# Replacements in a nanobody against a phytanoyl-CoA dioxygenase family protein

The target was a phytanoyl-CoA dioxygenase family protein.

Target sequence: MVTREVALQDYDRDGYTIFRNVLDRELIDEASDHVAWLQAKYPDRLGEDLGTELVARDPFWVRLVGDERLLDVAELFVGPDIALFASHYISKPPFSGMPVLWHQDGAYWPLEPMRVVTLWLAVDEATPENGCLRVIPGSHSENLHELRQRDDIDNVLGSESAVTVNESKAVDLVLSPGDVEVHHPNILHGSDANTSPRRRCGLTIRYIPTSTRITSEEQPFVSALLLRGEPGVNVYQPFPKYVAGEHMSFTGATNLA

Starting nanobody, numbered sequentially along the chain: EVQLVESGGGLVQPGGSLTLSCAASGFIFSNNLMAWYRQAPGKKRELVAAIFTSGSTEYMDSVKGRFTISRDNAKNSVYLQMNSLRAEDTAVYYCARFGAGDDGGQSWGQGTLVTVSS

This is the structural model for those sequences.
């Protein structure tokens, strides 16, 4: 078991760390059903593109990102006053799942200061064969690089960091369902295509301390939710109400009606 | 090879009933969300009804109370009972599956035509 102290040291040194068995099987099964539900609702969207604009209208998604076990992990890094900034499933379908090219997350985000952690929740088993995360340990200590467009190959983001990546230093992040990887906004990371017969789904969750301002022109920001503690400097979306027959049924859904 | 084969379409008068069936093979049926879609001429394909692995259901508003989706995991089959049919229900109806984990992905049937006309 990774202790809090070791996890924080690894994060500071490497730009990432892993917590095993954070969520139970029953909740992960609901998350897996949720991905299938979203794909059924939005059949023209790619499973790699179940995006952040859906979160604040989805009671299960809010229940998931607001789970106390995930917030306990996030609190280690951002303190006790926690907001959701963004969340996105990346569900790489069997055989045709696109790569995520090497990039740094912080290059994209309207946050001041850039205090944010990403929790990557494994919904499916993630291995090299189905396109698990890859990181360059320690790369979070470098400056943010400009993005360049990569329209010449199919990829999830359409872009990559404009930097030469030493892939010999890359580490594959093998995760089981319910494991959580935590990474720094500046770490170089990506994932290979999924050419295997098995889906590879993860949920990205971007938590910020409520003292970090969301500087987007749209207010409240589409996925901004207060999850723990004091509201700080931002304004937030209301929590969605559960409506039977409209939303995916899940354990405790009626408490959110 | 994944196969989804719809049946039960046909011509029916307004107010009538039809039962659509979808026989599935080539995947673990019980691990899949199953759904019916329809596409009327000149319109986008739309979700009609879905049934989760748990048995929970969802319907589009215009069919709520008239249509019932059900599944039989022992027979690898999903059904759409359509009652009180209206002219606007005329469409090609498609069966689809959406899987998870080791049985992930999506697949579509070829469709069955339902015509509601006097």
């Amino acid at each position: 078991m990774v202790t809090r102290e070791v996890a924080l040291q690894d994060y500071d040194r490497d730009g990432y760390t892993i917590f095993r068995n954070v969520l139970d099987r029953e909740l992960i099964d609901e998350a897996s059903d949720h991905v299938a539900w979203l794909q059924a609702k939005y059949p023209d969207r790619l499973g790699e593109d179940l995006g952040t604009e859906l979160v604040a209208r989805d009671p299960f998604w809010v229940r998931l990102v607001g789970d106390e076990r995930l917030l306990d992990v996030a609190e280690l890094f951002v303190g006790p006053d926690i907001a959701l900034f963004a969340s996105h499933y990346i569900s790489k379908p069997p055989f045709s799942g696109m790569p995520v090219l090497w990039h740094q997350d912080g290059a994209y985000w309207p946050l001041e200061p850039m205090r944010v952690v990403t929790l990557w929740l494994a919904v499916d088993e993630a291995t090299p064969e189905n396109g698990c995360l890859r990181v360059i340990p320690g790369s979070h200590s470098e400056n943010l690089h400009e993005l360049r467009q990569r329209d010449d190959i199919d990829n999830v983001l359409g872009s990559e960091s404009a930097v030469t990546v030493n892939e010999s230093k890359a580490v594959d992040l093998v995760l089981s369902p319910g494991d959580v990887e935590v990474h720094h906004p500046n770490i170089l990371h990506g994932s290979d295509a999924n050419t295997s017969p098995r889906r590879r789904c993860g949920l990205t969750i971007r938590y910020i301390p409520t003292s970090t301002r969301i500087t987007s022109e749209e207010q409240p920001f589409v996925s901004a939710l207060l999850l723990r503690g004091e509201p700080g400097v931002n304004v937030y979306q209301p929590f969605p109400k559960y409506v039977a027959g409209e939303h995916m049924s899940f354990t405790g859904a009626t408490n959110l009606a | 090879e994944v196969q989804l084969v719809e049946s039960g379409g046909g011509l029916v008068q307004p107010g009538g009933s039809l039962t659509l069936s979808c026989a599935a093979s080539g995947f673990i049926f019980s691990n899949n969300l199953m759904a019916w879609y329809r596409q009327a001429p000149g319109k986008k394909r739309e979700l009609v009804a879905a049934i989760f692995t748990s048995g929970s259901t969802e319907y589009m508003d215009s069919v709520k109370g008239r249509f019932t989706i059900s599944r039989d995991n022992a027979k690898n089959s999903v059904y759409l009972q359509m009652n009180s049919l209206r002219a606007e229900d005329t469409a090609v109806y498609y069966c689809a599956r959406f899987g998870a984990g080791d049985d992930g992905g999506q697949s579509w049937g070829q469709g069955t035509l339902v015509t509601v006309s006097s």

All structures and outcomes here are computed predictions, plausible but untested by experiment.

## 1. Proline in place of Thr53

With proline in place of the binder's Thr53, the modelled complex appeared more stable than the starting one. This CDR2 threonine had hydrogen-bonded to target Asp33, which proline only grazed. The contacts do not explain the gain, though proline may have stiffened the loop. This variant became the running best.

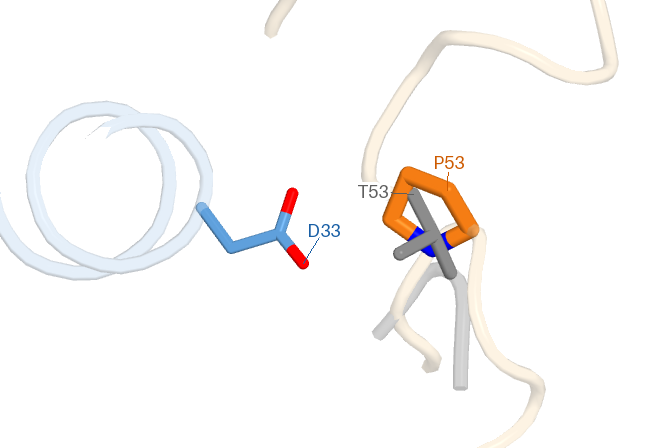
Proline (new side chain, orange) in place of Thr53 (old side chain, gray), with target Asp33 (blue). The close-ups each come from a single predicted structure, whose polar contacts are dashed; the text follows the consensus of the predictions, so the two can differ.

## 2. Valine in place of Phe98

Valine in place of Phe98, in CDR3, was predicted to hinder binding severely. The phenyl ring had rested on Ala36, Gln39 and Ala40 of a target helix, a patch that valine was probably too short to cover. The variant could not be placed reliably on the target, and Phe98 stayed.

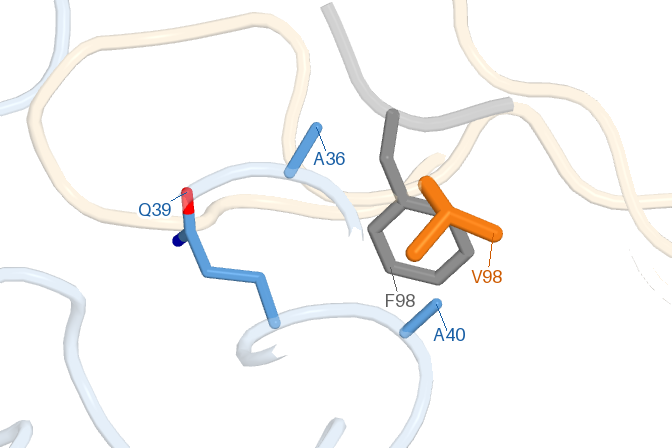
Valine in place of Phe98, laid onto the earlier design's pose, with target Ala36, Gln39 and Ala40.

## 3. Methionine in place of Phe98

The computed outcome of methionine in place of Phe98 was a loss of binding, milder than with valine. Methionine still reached target Ala36, Gln39 and Ala40, so the difference may lie in shape: a flat, rigid ring should cover small alanines better than a flexible chain. The running best was unchanged.

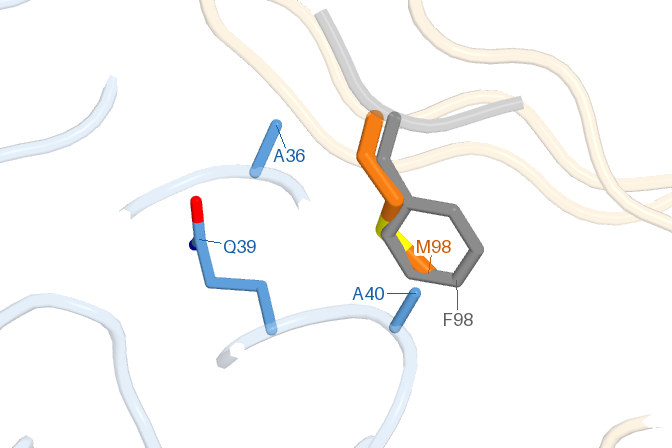
Methionine in place of Phe98, with target Ala36, Gln39 and Ala40.

## 4. Replacements at positions 53, 58 and 102

The binder received threonine in place of Pro53, tryptophan in place of Glu58 and asparagine in place of Asp102. Predicted binding improved.

In CDR2, Glu58 had leaned on target Trp37. Trp58 kept that contact, added packing on target Glu246 and hydrogen-bonded to its backbone. The restored Thr53 only brushed target Asp33. In CDR3, Asp102 had packed against target Arg198, whereas Asn102 skimmed Pro197, Arg198 and Arg199. The broad indole, with its hydrogen-bond donor, is a tempting explanation, but no variant isolated it. All three replacements were carried forward.

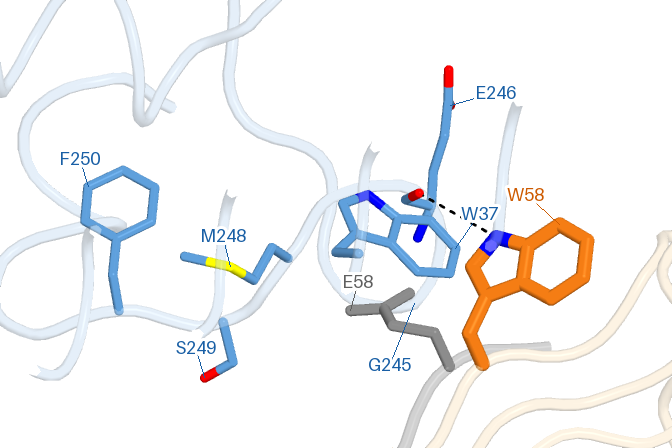
Tryptophan in place of Glu58, with target Trp37, Gly245, Glu246, Met248, Ser249 and Phe250.

## 5. Replacements at positions 33, 102 and 105

With glutamate in place of Leu33, glutamate in place of Asn102 and asparagine in place of Gly105, the modelled interface was far less stable.

Leu33, in CDR1, had sat against target Ala36 and Trp37, and glutamate kept only Ala36. The binder shifted, leaving Glu102 grazing target Pro94 and Ser96, while position 105 traded a faint contact with target Pro94 for one with Leu46. Despite some new packing, binder Leu47 lost target Trp37, binder Phe52 lost target Met248, and Trp58 lost its hydrogen bond. A charge in a hydrophobic patch may have been responsible, but the replacements cannot be separated. None was kept.

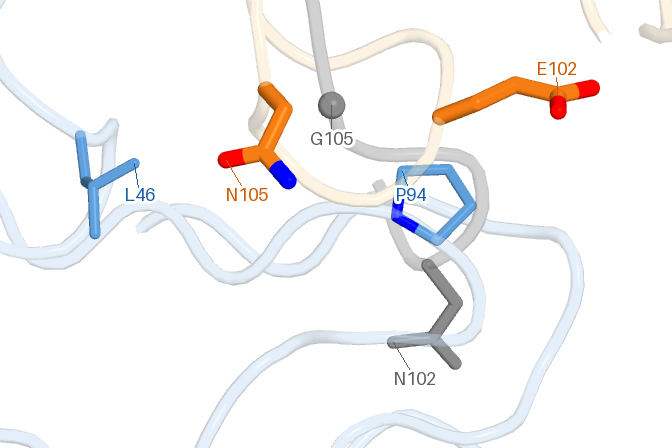
Glutamate in place of Asn102 and asparagine in place of Gly105, with the old binder laid onto the new pose, beside target Leu46 and Pro94.

## 6. Phenylalanine in place of Gly101

The variant with phenylalanine in place of Gly101 was predicted to roughly preserve affinity. This CDR3 position kept its backbone hydrogen bond to target Ser32, and the ring added packing on Ser32 and Asp29. CDR2 also gained contacts with target Asp33 and Trp37. Perhaps a phenyl ring earns little against such polar partners as serine and aspartate. Gly101 remained.

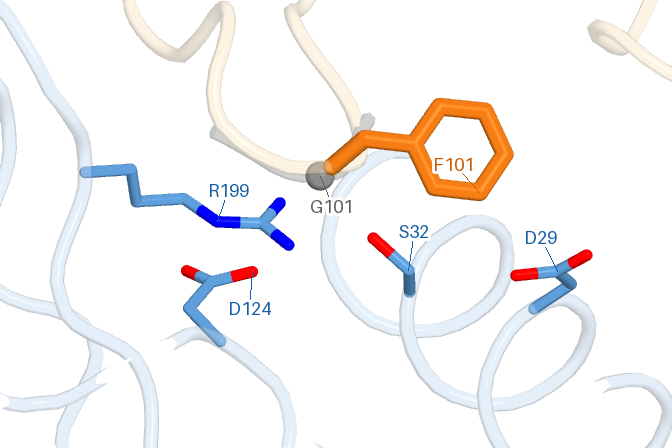
Phenylalanine in place of Gly101, with target Asp29, Ser32, Asp124 and Arg199.

## 7. Lysine in place of Asn102

Carrying lysine in place of Asn102, the computed complex appeared much less stable than the running best. Asparagine had only skimmed the target loop around Arg198, whereas lysine lay against that arginine, probably bringing like charges too close. Although CDR2 gained some packing, binder Leu47 came off target Trp37 and binder Ala100 came off target Ser32. Asn102 was retained.

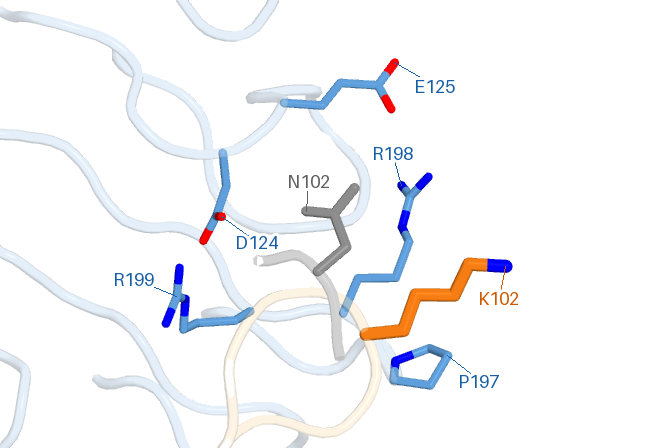
Lysine in place of Asn102, with target Asp124, Glu125, Pro197, Arg198 and Arg199.

## 8. Threonine in place of Ala100

Threonine in place of Ala100 brought a predicted gain in binding. Alanine had packed on target Ser32, and threonine reached Asp33 as well. Further along CDR3, Asn102 now hydrogen-bonded to target Arg198 and the Glu125 backbone, and its own backbone paired with that of Arg199. The branched threonine may have held the loop where those bonds could form. This variant became the running best.

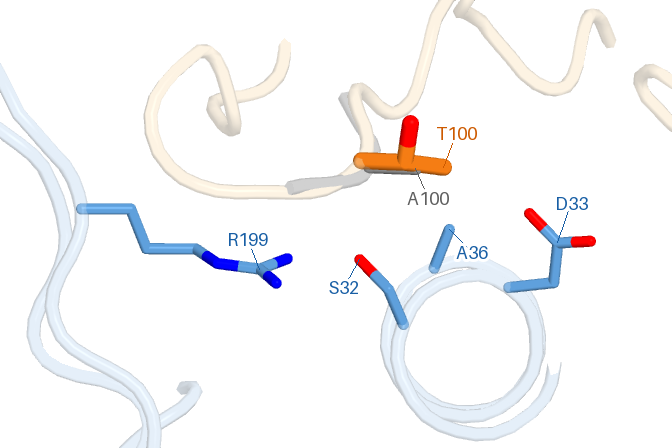
Threonine in place of Ala100, with target Ser32, Asp33, Ala36 and Arg199.

## 9. Tyrosine in place of Phe52

CDR2 was given tyrosine in place of Phe52. Predicted binding was greatly impaired. Like phenylalanine, tyrosine lay against target Trp37 and Met248, and it added packing on Asp33 and hydrogen bonds to Ser249.

Other contacts were rearranged. Binder Thr53 engaged target Asp33, but Leu47 moved from target Trp37 to Ala40, Trp58 stopped packing on target Glu246, and Asn102 lost its bond to target Glu125. Accommodating the hydroxyl apparently cost more than its bonds returned, and Phe52 stayed.

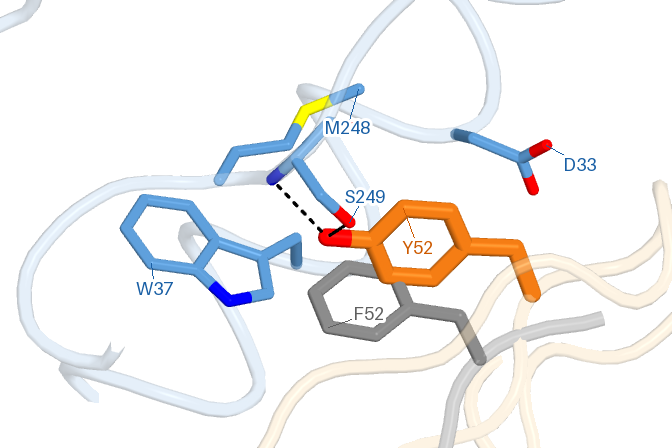
Tyrosine in place of Phe52, with target Asp33, Trp37, Met248 and Ser249.

## 10. Replacements at positions 100, 101 and 102

With alanine in place of Thr100, lysine in place of Gly101 and tyrosine in place of Asn102, the interface was modelled as less stable.

Alanine only brushed target Ser32 and Asp33, where threonine had packed. Lys101 reached target Asp29 and kept the backbone bond to Ser32, but not that to Arg199. Tyr102 lay on target Asp124 and Pro177, keeping the backbone pairing with Arg199 but losing asparagine's bonds to Glu125 and Arg198. The thinner polar network probably mattered, though no single replacement can be blamed. The running best stood.

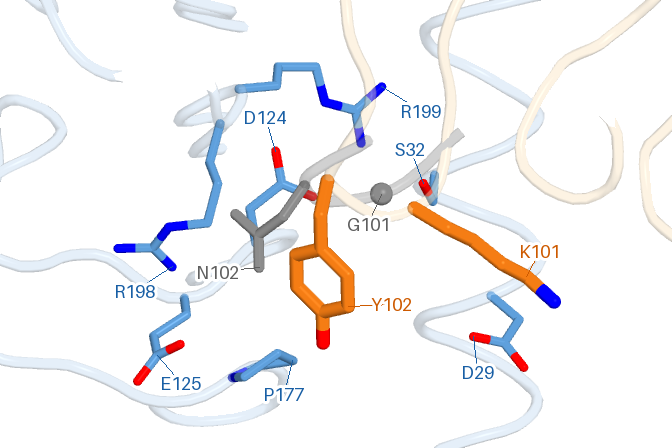
Tyrosine in place of Asn102 and lysine in place of Gly101, with target Asp29, Ser32, Asp124, Glu125, Pro177, Arg198 and Arg199.

## 11. Replacements at positions 58, 101 and 102

The variant with tyrosine in place of Trp58, lysine in place of Gly101 and serine in place of Asn102 had sharply lower predicted affinity. The original residues had bonded to target Glu246 on one side of the site and to Ser32, Glu125, Arg198 and Arg199 on the other. Disturbing both sides may have been too much, but there was no trustworthy pose in which to check. The variant was dropped.

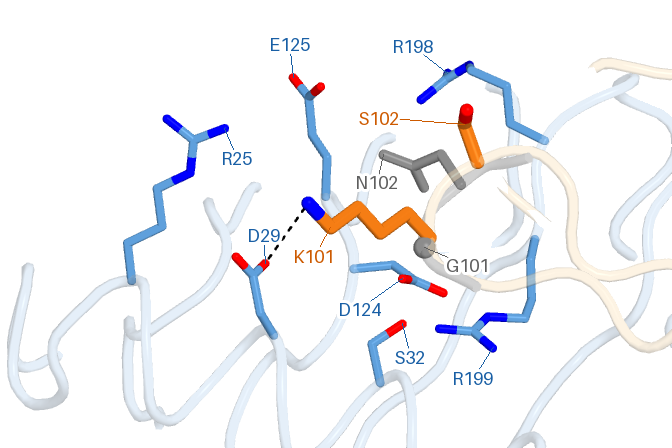
Serine in place of Asn102 and lysine in place of Gly101, with target Arg25, Asp29, Ser32, Asp124, Glu125, Arg198 and Arg199.

## 12. Tyrosine in place of Leu33

With tyrosine in place of the binder's Leu33, the modelled complex appeared far less stable than the running best. Leucine had fitted against target Ala36 and Trp37, where a long ring with a polar tip may have had no room. That remains a guess, since no dependable binding geometry emerged. Leu33 was kept.

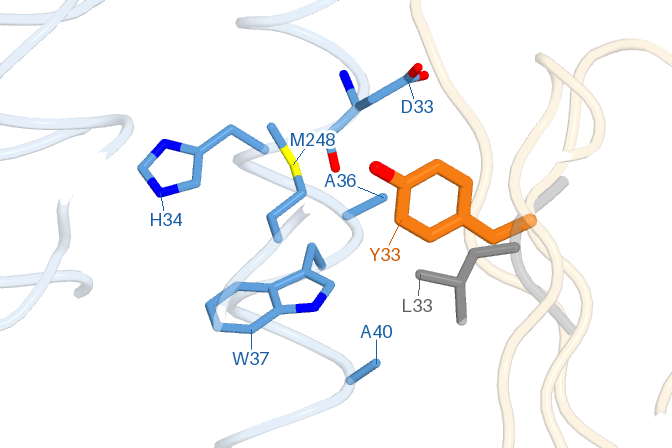
Tyrosine in place of Leu33, with target Asp33, His34, Ala36, Trp37, Ala40 and Met248.

## 13. Tryptophan in place of Phe98

Tryptophan in place of Phe98 was predicted to be about neutral for binding. The indole covered target Ala36, Gln39 and Ala40, as the phenyl ring had, and extended to Pro43. Alongside valine and methionine, this suggested that the patch preferred an aromatic face but gained little from a larger one. The running best retained Phe98.

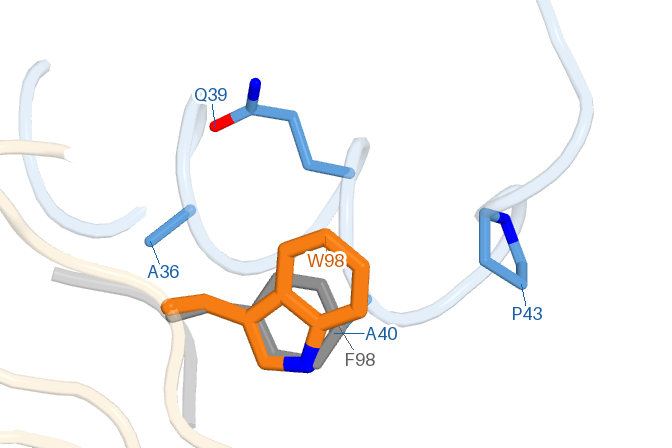
Tryptophan in place of Phe98, with target Ala36, Gln39, Ala40 and Pro43.

## 14. Replacements at positions 58, 100 and 102

The computed outcome of tyrosine in place of Trp58, alanine in place of Thr100 and tyrosine in place of Asn102 was a large loss of binding.

Tyr58 lay against target Trp37, Gly245 and Glu246 but lacked tryptophan's bond to the Glu246 backbone. Ala100 merely grazed target Ser32 and Arg199, and Tyr102 found no lasting partner, forfeiting asparagine's hydrogen bonds. Both CDR2 and CDR3 seemed to have loosened, though their shares of the loss are unknown. The running best was unchanged.

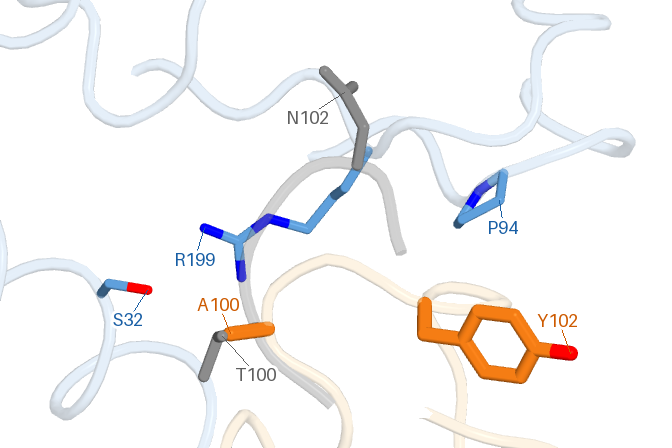
Tyrosine in place of Asn102 and alanine in place of Thr100, with the old binder laid onto the new pose, beside target Ser32, Pro94 and Arg199.

## What the predictions favor

Variant 8 was the best overall, with far better predicted binding than the start and a confidently modelled interface. It carried tryptophan in place of Glu58, threonine in place of Ala100 and asparagine in place of Asp102.

Final sequence: EVQLVESGGGLVQPGGSLTLSCAASGFIFSNNLMAWYRQAPGKKRELVAAIFTSGSTWYMDSVKGRFTISRDNAKNSVYLQMNSLRAEDTAVYYCARFGTGNDGGQSWGQGTLVTVSS

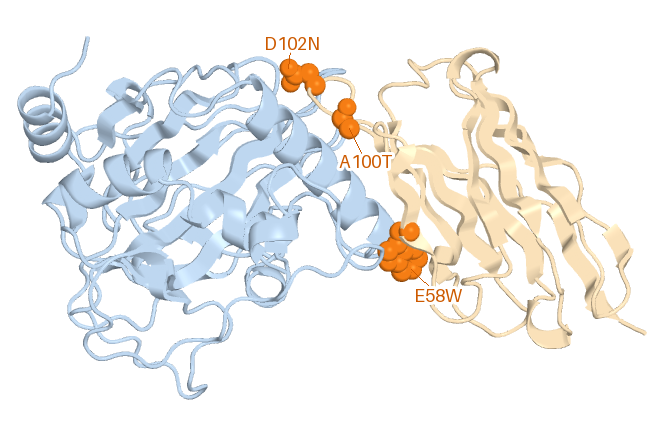
The final complex, with the target pale blue, the binder pale orange and the side chains that differ from the start as orange spheres.

The predictions favor close hydrophobic packing around target Trp37, supplied by binder Leu33, Leu47, Phe52 and Trp58, with the last also bonding to the target's Glu246 backbone. They favor phenylalanine or tryptophan at binder position 98, over target Ala36, Gln39 and Ala40. Framework Tyr37 and Trp108 met target Ala40 and Pro43 respectively but, like Leu47, were never varied.

Further along CDR3, they favor compact, neutral residues: Thr100 against target Ser32 and Asp33, and Asn102 bonding to target Glu125, Arg198 and Arg199. Glycine sufficed at position 101, which bonded through its backbone, although phenylalanine was tolerated.

They argue against tyrosine at binder position 33 or 52, valine or methionine at 98, and lysine at 102. Glutamate at 33, tyrosine at 58, lysine at 101, and glutamate, serine or tyrosine at 102 fared poorly too, but were seen only in combinations. Extra contacts alone were a poor guide, and the predictions favor adding them only while the packing on target Trp37 and the CDR3 hydrogen bonds stay intact.